The target was a DUF433 domain-containing protein from Chroococcales.

Target sequence: MNTEQRLLDKWRTLPPPKQQEVLDFIDSLSAQFTQTQWKYLEKRPHPWRKQLYLKGRRLKAFDLWANMMANEMTPEEVADNWDVPLEAVRESIEYCETHQDLLKQEAEIERRHLEERGITLEPKITPR

Starting nanobody, numbered sequentially along the chain: EVQLVESGGGLVQPGGSLRLSCAASGFPFRRYAMSWVRQAPGKGLEWIGRINYRGRADYNPSLKSLVTISRDNSKNTLYLQMNSLRAEDTATYYCAKASPLSIFFPGDLLGLDYWGQGTTVTVSS

All structures and effects on binding described here were computed, with each outcome judged from a predicted interface and none measured.

## Candidate 1: Position 105

If the binder's phenylalanine 105 were changed to serine, binding was predicted to suffer. In the starting design, the first reference, this CDR3 ring lay against the target's helical residues Ala107, Glu108 and Arg111. With serine, the binder could not be placed reliably. A small polar side chain probably could not cover the same surface, and the change was dropped.

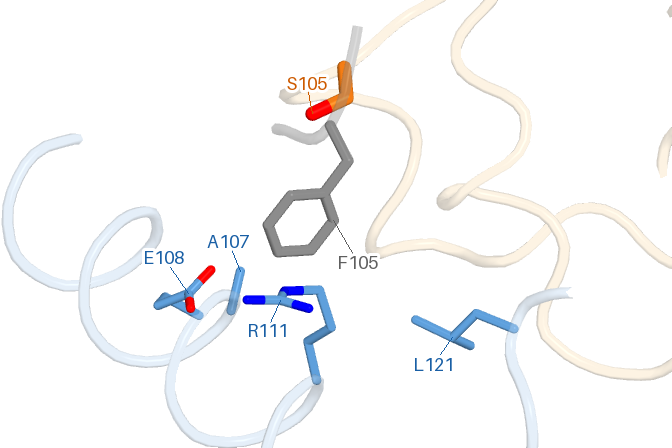
Phenylalanine 105 (gray) to serine (orange), with target residues Ala107, Glu108, Arg111 and Leu121 in blue. These views use one predicted model apiece and draw its polar contacts as dashes; the discussion ignores those that don't recur across predictions.

## Candidate 2: Position 105

With phenylalanine 105 changed to tyrosine, binding was expected to stay level with the reference. Tyrosine remained against the target's Arg111 and hydrogen-bonded to Glu108, but gave up the contact with Ala107. Set beside serine, this suggested that the aromatic ring mattered and an added hydroxyl brought no net benefit. Phenylalanine stayed.

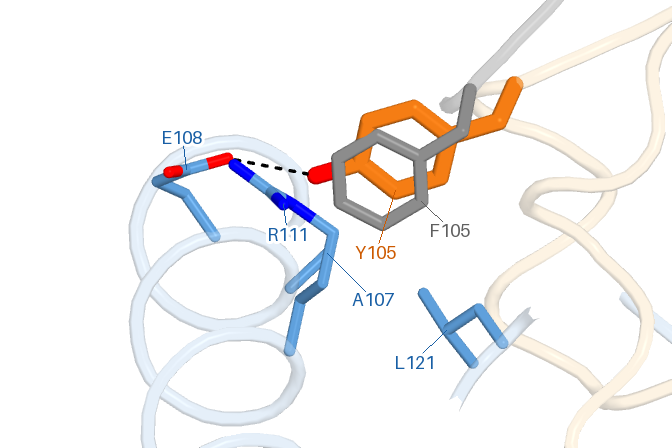
Phenylalanine 105 to tyrosine, beside target residues Ala107, Glu108, Arg111 and Leu121.

## Candidate 3: Positions 31 and 101

Changing arginine 31 to tryptophan and leucine 101 to histidine seemed to diminish predicted affinity. In CDR1, Arg31 had rested against the target's Asn81 and Trp82 and hydrogen-bonded to the Asn81 backbone. In CDR3, Leu101 had met the target's Ala107 and Glu110. The candidate had no dependable binding arrangement, so the loss could not be traced to either the bulky indole or the polar imidazole. Neither was kept.

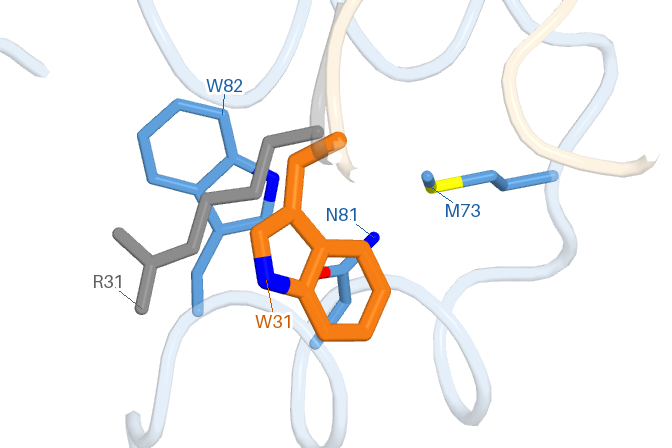
Arginine 31 to tryptophan, overlaid on the reference pose, with target residues Met73, Asn81 and Trp82.

## Candidate 4: Position 31

Where arginine 31 was changed to leucine, predicted affinity climbed. Leucine lost the hydrogen bond to the backbone of the target's Asn81, but still lay against Asn81 and Trp82, and its own backbone still bonded to the target's Asn71. Elsewhere, binder Asn52 gained a hydrogen bond to the backbone of target Ala70, and binder Pro100 reached target Asp63, while binder Tyr32 left Trp82. The benefit may therefore have come from a resettling of the loops. This candidate became the reference.

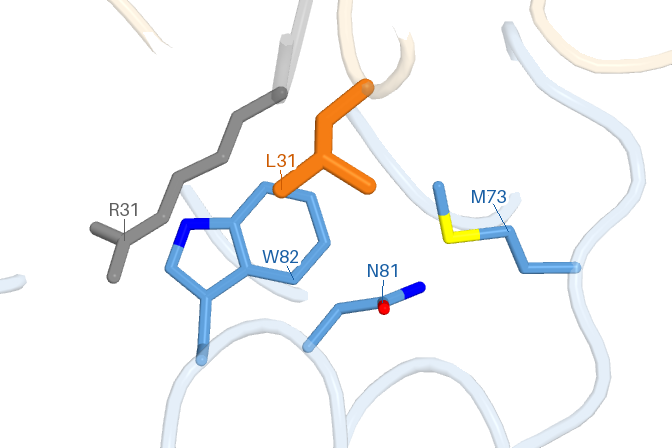
Arginine 31 to leucine, beside target residues Met73, Asn81 and Trp82.

## Candidate 5: Positions 31 and 33

If leucine 31 were changed to threonine and alanine 33 to serine, binding was predicted to be severely compromised. Thr31 kept leucine's contacts, and Ser33 hydrogen-bonded to the target's Asn71, which alanine had only grazed. However, Asn52 in CDR2 lost its hold on the target's Ala70, Asn71 and Glu72. The new hydrogen bond apparently could not make up for that network, although the two changes were not separated. Both were dropped.

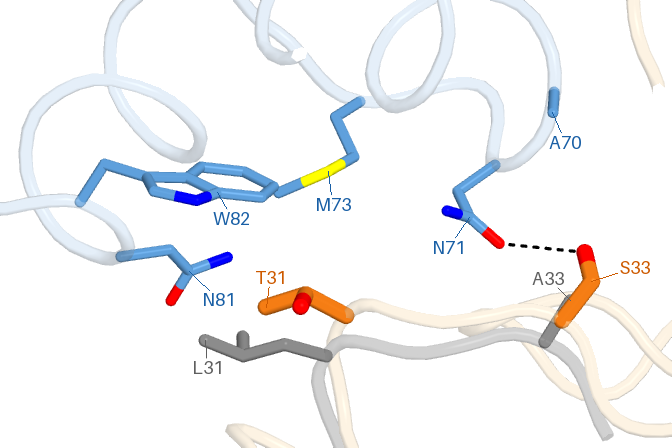
Leucine 31 to threonine and alanine 33 to serine, with target residues Ala70, Asn71, Met73, Asn81 and Trp82.

## Candidate 6: Positions 50 and 53

Once arginine 50 was changed to tryptophan and tyrosine 53 to glutamate, binding was expected to fall far below the reference. Of these CDR2 residues, Arg50 had made no consistent contact, whereas Tyr53 had leaned on the target's Asn71 and Met73. No reliable complex emerged. Replacing a ring with a negative charge near the target's Glu77 was one plausible cause, but tryptophan might also have disturbed the binder itself. The reference stood.

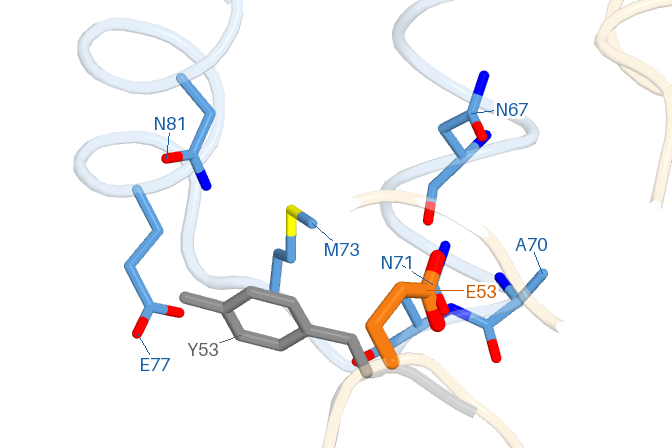
Tyrosine 53 to glutamate, overlaid on the reference pose, with target residues including Asn71, Met73 and Glu77.

## Candidate 7: Position 28

Changing proline 28 to leucine appeared to weaken modelled binding. Neither residue at this CDR1 position engaged the target steadily, so the contacts did not explain the result. Proline restricts backbone motion and may have helped to shape the loop. It was retained.

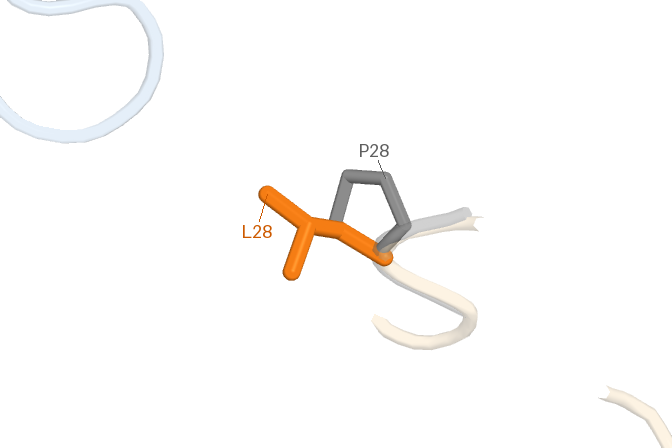
Proline 28 to leucine, with no target residue close enough to be drawn.

## Candidate 8: Position 104

Where phenylalanine 104 was changed to glutamate, predicted affinity fell sharply. This CDR3 ring had nestled among the target's Phe62, Trp65, Leu103, Lys104 and Ala107, a largely nonpolar patch. With glutamate, the binder's placement became uncertain. Burying a carboxylate means stripping away its water, a cost this patch probably could not repay despite the lysine. Phenylalanine stayed.

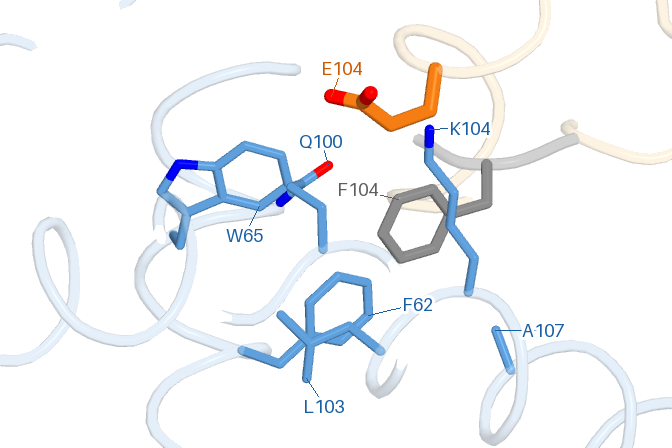
Phenylalanine 104 to glutamate, among target residues Phe62, Trp65, Gln100, Leu103, Lys104 and Ala107.

## Candidate 9: Position 53

If tyrosine 53 were changed to glutamine, a large loss of binding was predicted. Tyrosine had covered the target's Asn71 and Met73 and bonded to Asn71 through its backbone, whereas glutamine merely brushed Asn71. The binder's neighbouring Asn52 also lost its contacts with target Ala70, Asn71 and Glu72. This single change suggested that the ring helped to seat the surrounding CDR2 loop. Tyrosine was kept.

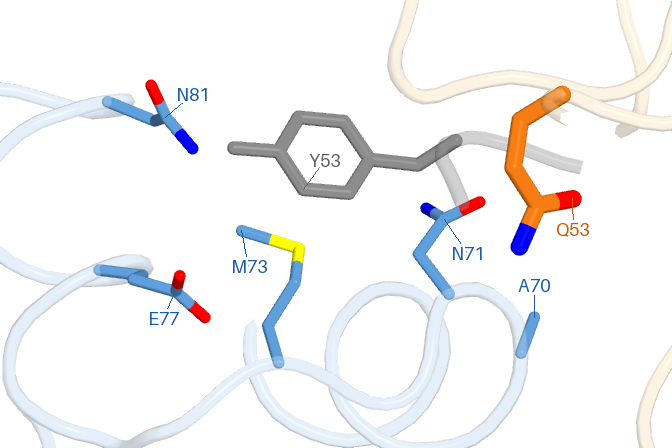
Tyrosine 53 to glutamine, beside target residues Ala70, Asn71, Met73, Glu77 and Asn81.

## Candidate 10: Position 31

With leucine 31 changed to methionine, binding was expected to decrease relative to the reference. Methionine touched the target's Met73 and Asn81, but lost the Trp82 contact and the backbone hydrogen bond to Asn71. The longer, more flexible side chain may have settled in a way that drew the backbone out of position. Leucine remained.

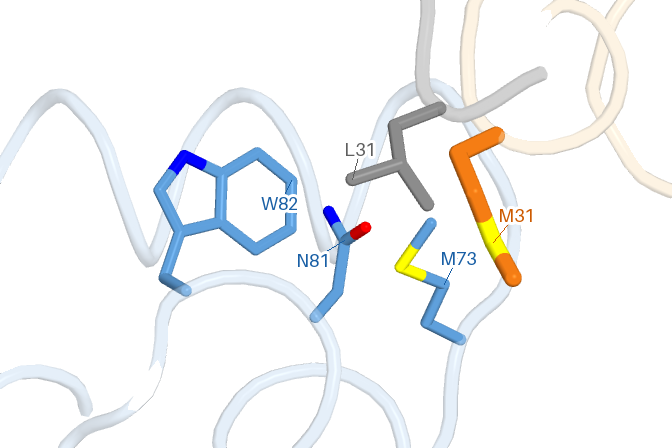
Leucine 31 to methionine, beside target residues Met73, Asn81 and Trp82.

## Candidate 11: Position 30

Changing arginine 30 to glycine seemed to lower computed affinity. CDR1 lost a hydrogen bond to the target's Asn81, and in CDR2, hydrogen bonds from Asn52 to target Ala70 and Glu72 and from Arg54 to the Glu72 backbone disappeared too. A new contact between binder Phe104 and target Gln100 did not compensate. Glycine's flexibility may have loosened both loops, and the change was discarded.

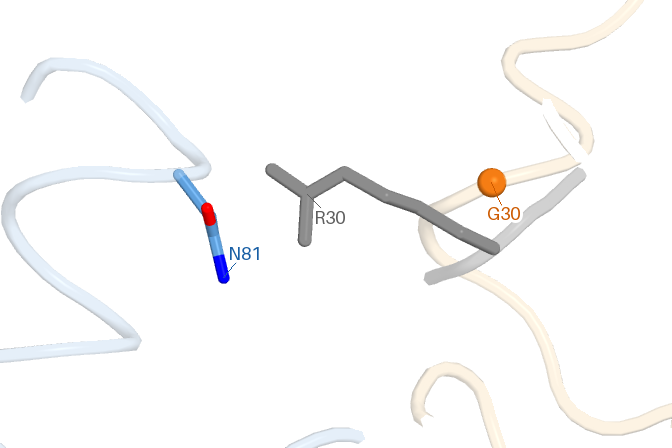
Arginine 30 to glycine, beside target residue Asn81.

## Candidate 12: Position 101

Where leucine 101 was changed to tyrosine, predicted affinity slipped. Tyrosine kept the contacts with the target's Ala107 and Glu110 and added Phe62. Yet binder Pro100 left target Asp63, and binder Asn52 lost its bond to the backbone of target Ala70. The larger ring perhaps fitted only by shifting other parts of the binder. The reference was unchanged.

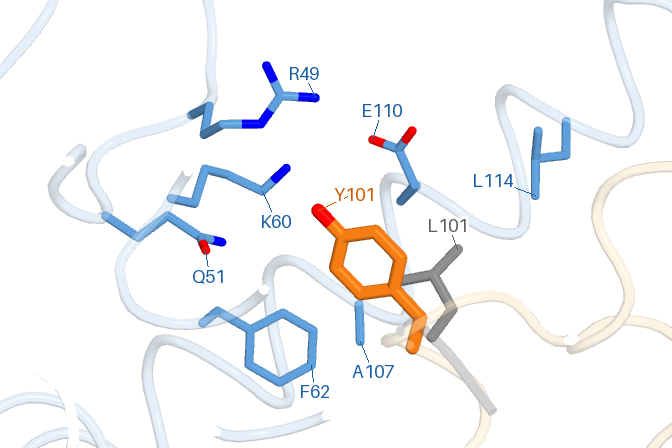
Leucine 101 to tyrosine, with target residues including Phe62, Ala107, Glu110 and Leu114.

## Candidate 13: Position 33

If alanine 33 were changed to valine, binding was predicted to improve. Alanine had scarcely reached the target's Asn71, while valine settled against Ala70. Ile103 in CDR3 also gained a contact with that target alanine. Valine's extra methyl groups probably filled a small gap beside the helix without introducing a polar group that needed a partner. This candidate, carrying Leu31 and Val33, became the reference.

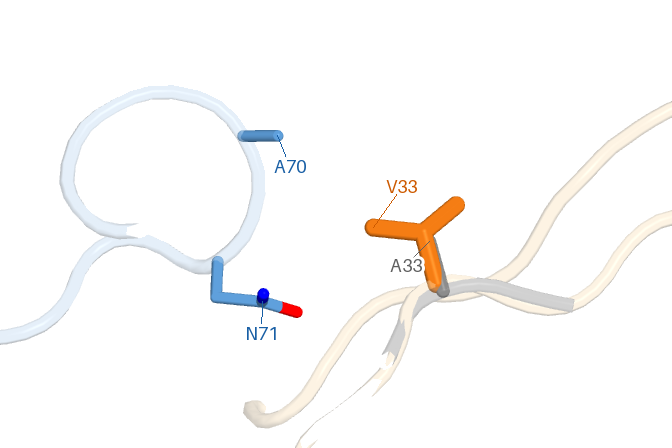
Alanine 33 to valine, beside target residues Ala70 and Asn71.

## Candidate 14: Positions 100 and 105

Once proline 100 was changed to isoleucine and phenylalanine 105 to valine, binding was expected to decrease. Ile100 preserved the contacts with the target's Phe62 and Asp63, but Val105 no longer reached Ala107 or Arg111. The binder's Asp108 and Leu110 also lost Arg111, and its Ile103 left target Ala70, although binder Leu31 gained contacts with target Asn67 and Trp82. Loss of the ring was a likely cause, consistent with the serine result, but this pair did not isolate it. Neither change was kept.

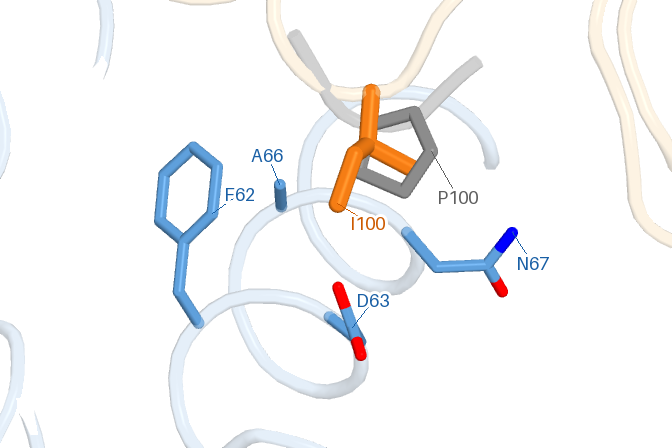
Proline 100 to isoleucine, beside target residues Phe62, Asp63, Ala66 and Asn67.

## Candidate 15: Positions 31 and 110

Changing leucine 31 to arginine and leucine 110 to valine seemed to enhance predicted affinity. Arg31 regained the hydrogen bond to the backbone of target Asn81, and both it and binder Tyr32 met target Trp82, while binder Arg30 lost its bond to Asn81. In CDR3, the shorter Val110 stayed against the target's Arg111 and Leu114 but gave up Leu121.

Leucine had outperformed arginine in candidate 4, so the gain might have come from Val110, from arginine behaving differently alongside Val33, or from the combination. Both changes entered the new reference.

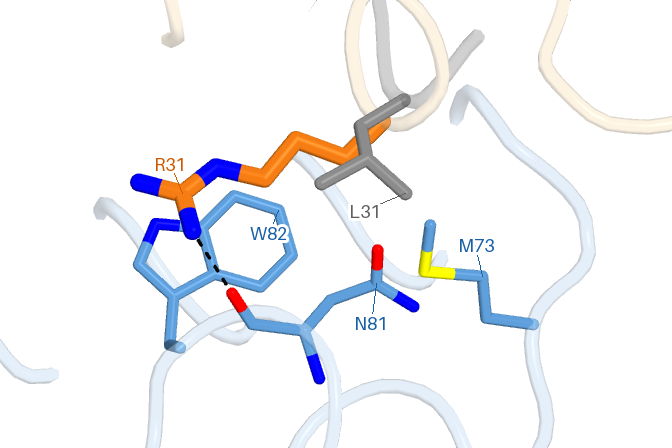
Leucine 31 to arginine, beside target residues Met73, Asn81 and Trp82.

## Candidate 16: Position 32

Where tyrosine 32 was changed to threonine, predicted affinity was preserved. The CDR1 tyrosine had rested on the target's Trp82, whereas threonine only skimmed Asn71. This aromatic contact thus appeared dispensable, perhaps because binder Arg31 also covered Trp82. With no clear gain, tyrosine stayed.

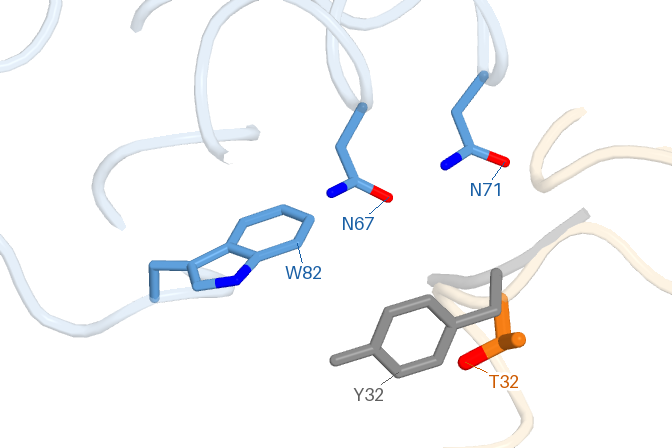
Tyrosine 32 to threonine, beside target residues Asn67, Asn71 and Trp82.

## Candidate 17: Position 31

If arginine 31 were changed to asparagine, binding was predicted to remain about the same. Asparagine reproduced arginine's contacts with the target's Asn71, Asn81 and Trp82 and added a hydrogen bond to the Asn81 side chain. A neutral amide served about as well, suggesting that positive charge was unnecessary here. The reference kept arginine.

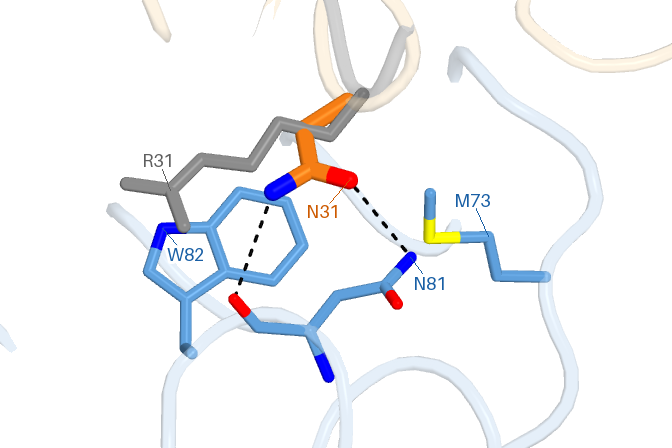
Arginine 31 to asparagine, beside target residues Met73, Asn81 and Trp82.

## Candidate 18: Position 101

With leucine 101 changed to asparagine, binding was expected to drop below the reference. Asparagine still touched the target's Ala107 but lost Glu110, and binder Phe104 parted from target Trp65. Taken with the tyrosine result, this suggested that the site preferred a nonpolar side chain of moderate size. Leucine was retained.

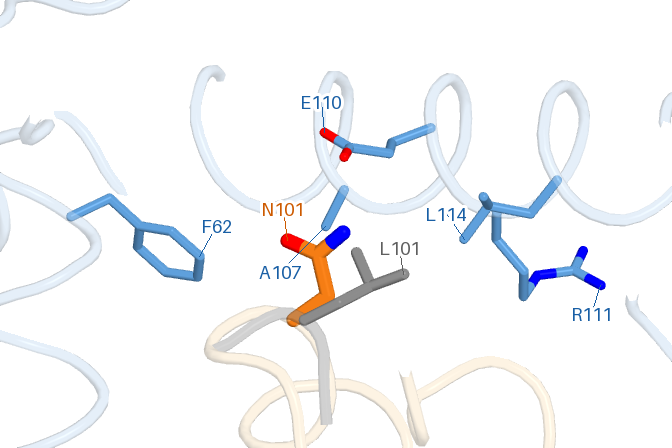
Leucine 101 to asparagine, with target residues Phe62, Ala107, Glu110, Arg111 and Leu114.

## What the predictions favored

The best design was candidate 15, with a confidently modelled interface and far better predicted binding than the start. Since position 31 had returned to arginine, its only net changes were alanine 33 to valine and leucine 110 to valine.

Final sequence: EVQLVESGGGLVQPGGSLRLSCAASGFPFRRYVMSWVRQAPGKGLEWIGRINYRGRADYNPSLKSLVTISRDNSKNTLYLQMNSLRAEDTATYYCAKASPLSIFFPGDLVGLDYWGQGTTVTVSS

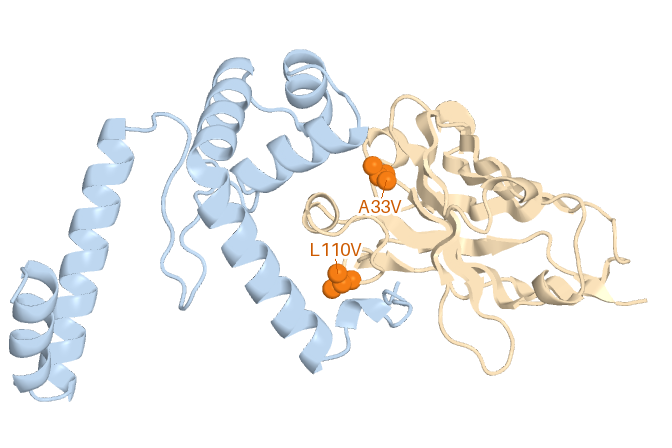
The final complex, with the target in pale blue, the binder in pale orange and the side chains that differ from the start as orange spheres.

The predictions favored a largely nonpolar CDR3 laid across the target's helices. They preferred phenylalanine at binder position 104 against target Phe62, Trp65 and Leu103, an aromatic ring at 105 beside target Arg111, and leucine at 101. The binder's Pro100, Ile103 and Val110 extended this surface, and its Asp108 formed a salt bridge with Arg111, though none of these was tested alone.

Around the target's Ala70 to Met73, the favored binder had a small hydrophobic valine at 33, tyrosine at 53 and intact hydrogen bonds from Asn52. Its Arg54 and Arg56, never varied, formed salt bridges with target Glu77 and Glu72. Binder position 31 accepted arginine, leucine or asparagine, each retaining the backbone bond to target Asn71, and position 32 tolerated threonine.

In the binder, the predictions disfavored replacing the rings at 53, 104 or 105 with nonaromatic polar residues, placing tyrosine or asparagine at 101, and introducing leucine at 28, glycine at 30 or methionine at 31. They also tended to disfavor a new local contact that came at the expense of Asn52's hydrogen bonds.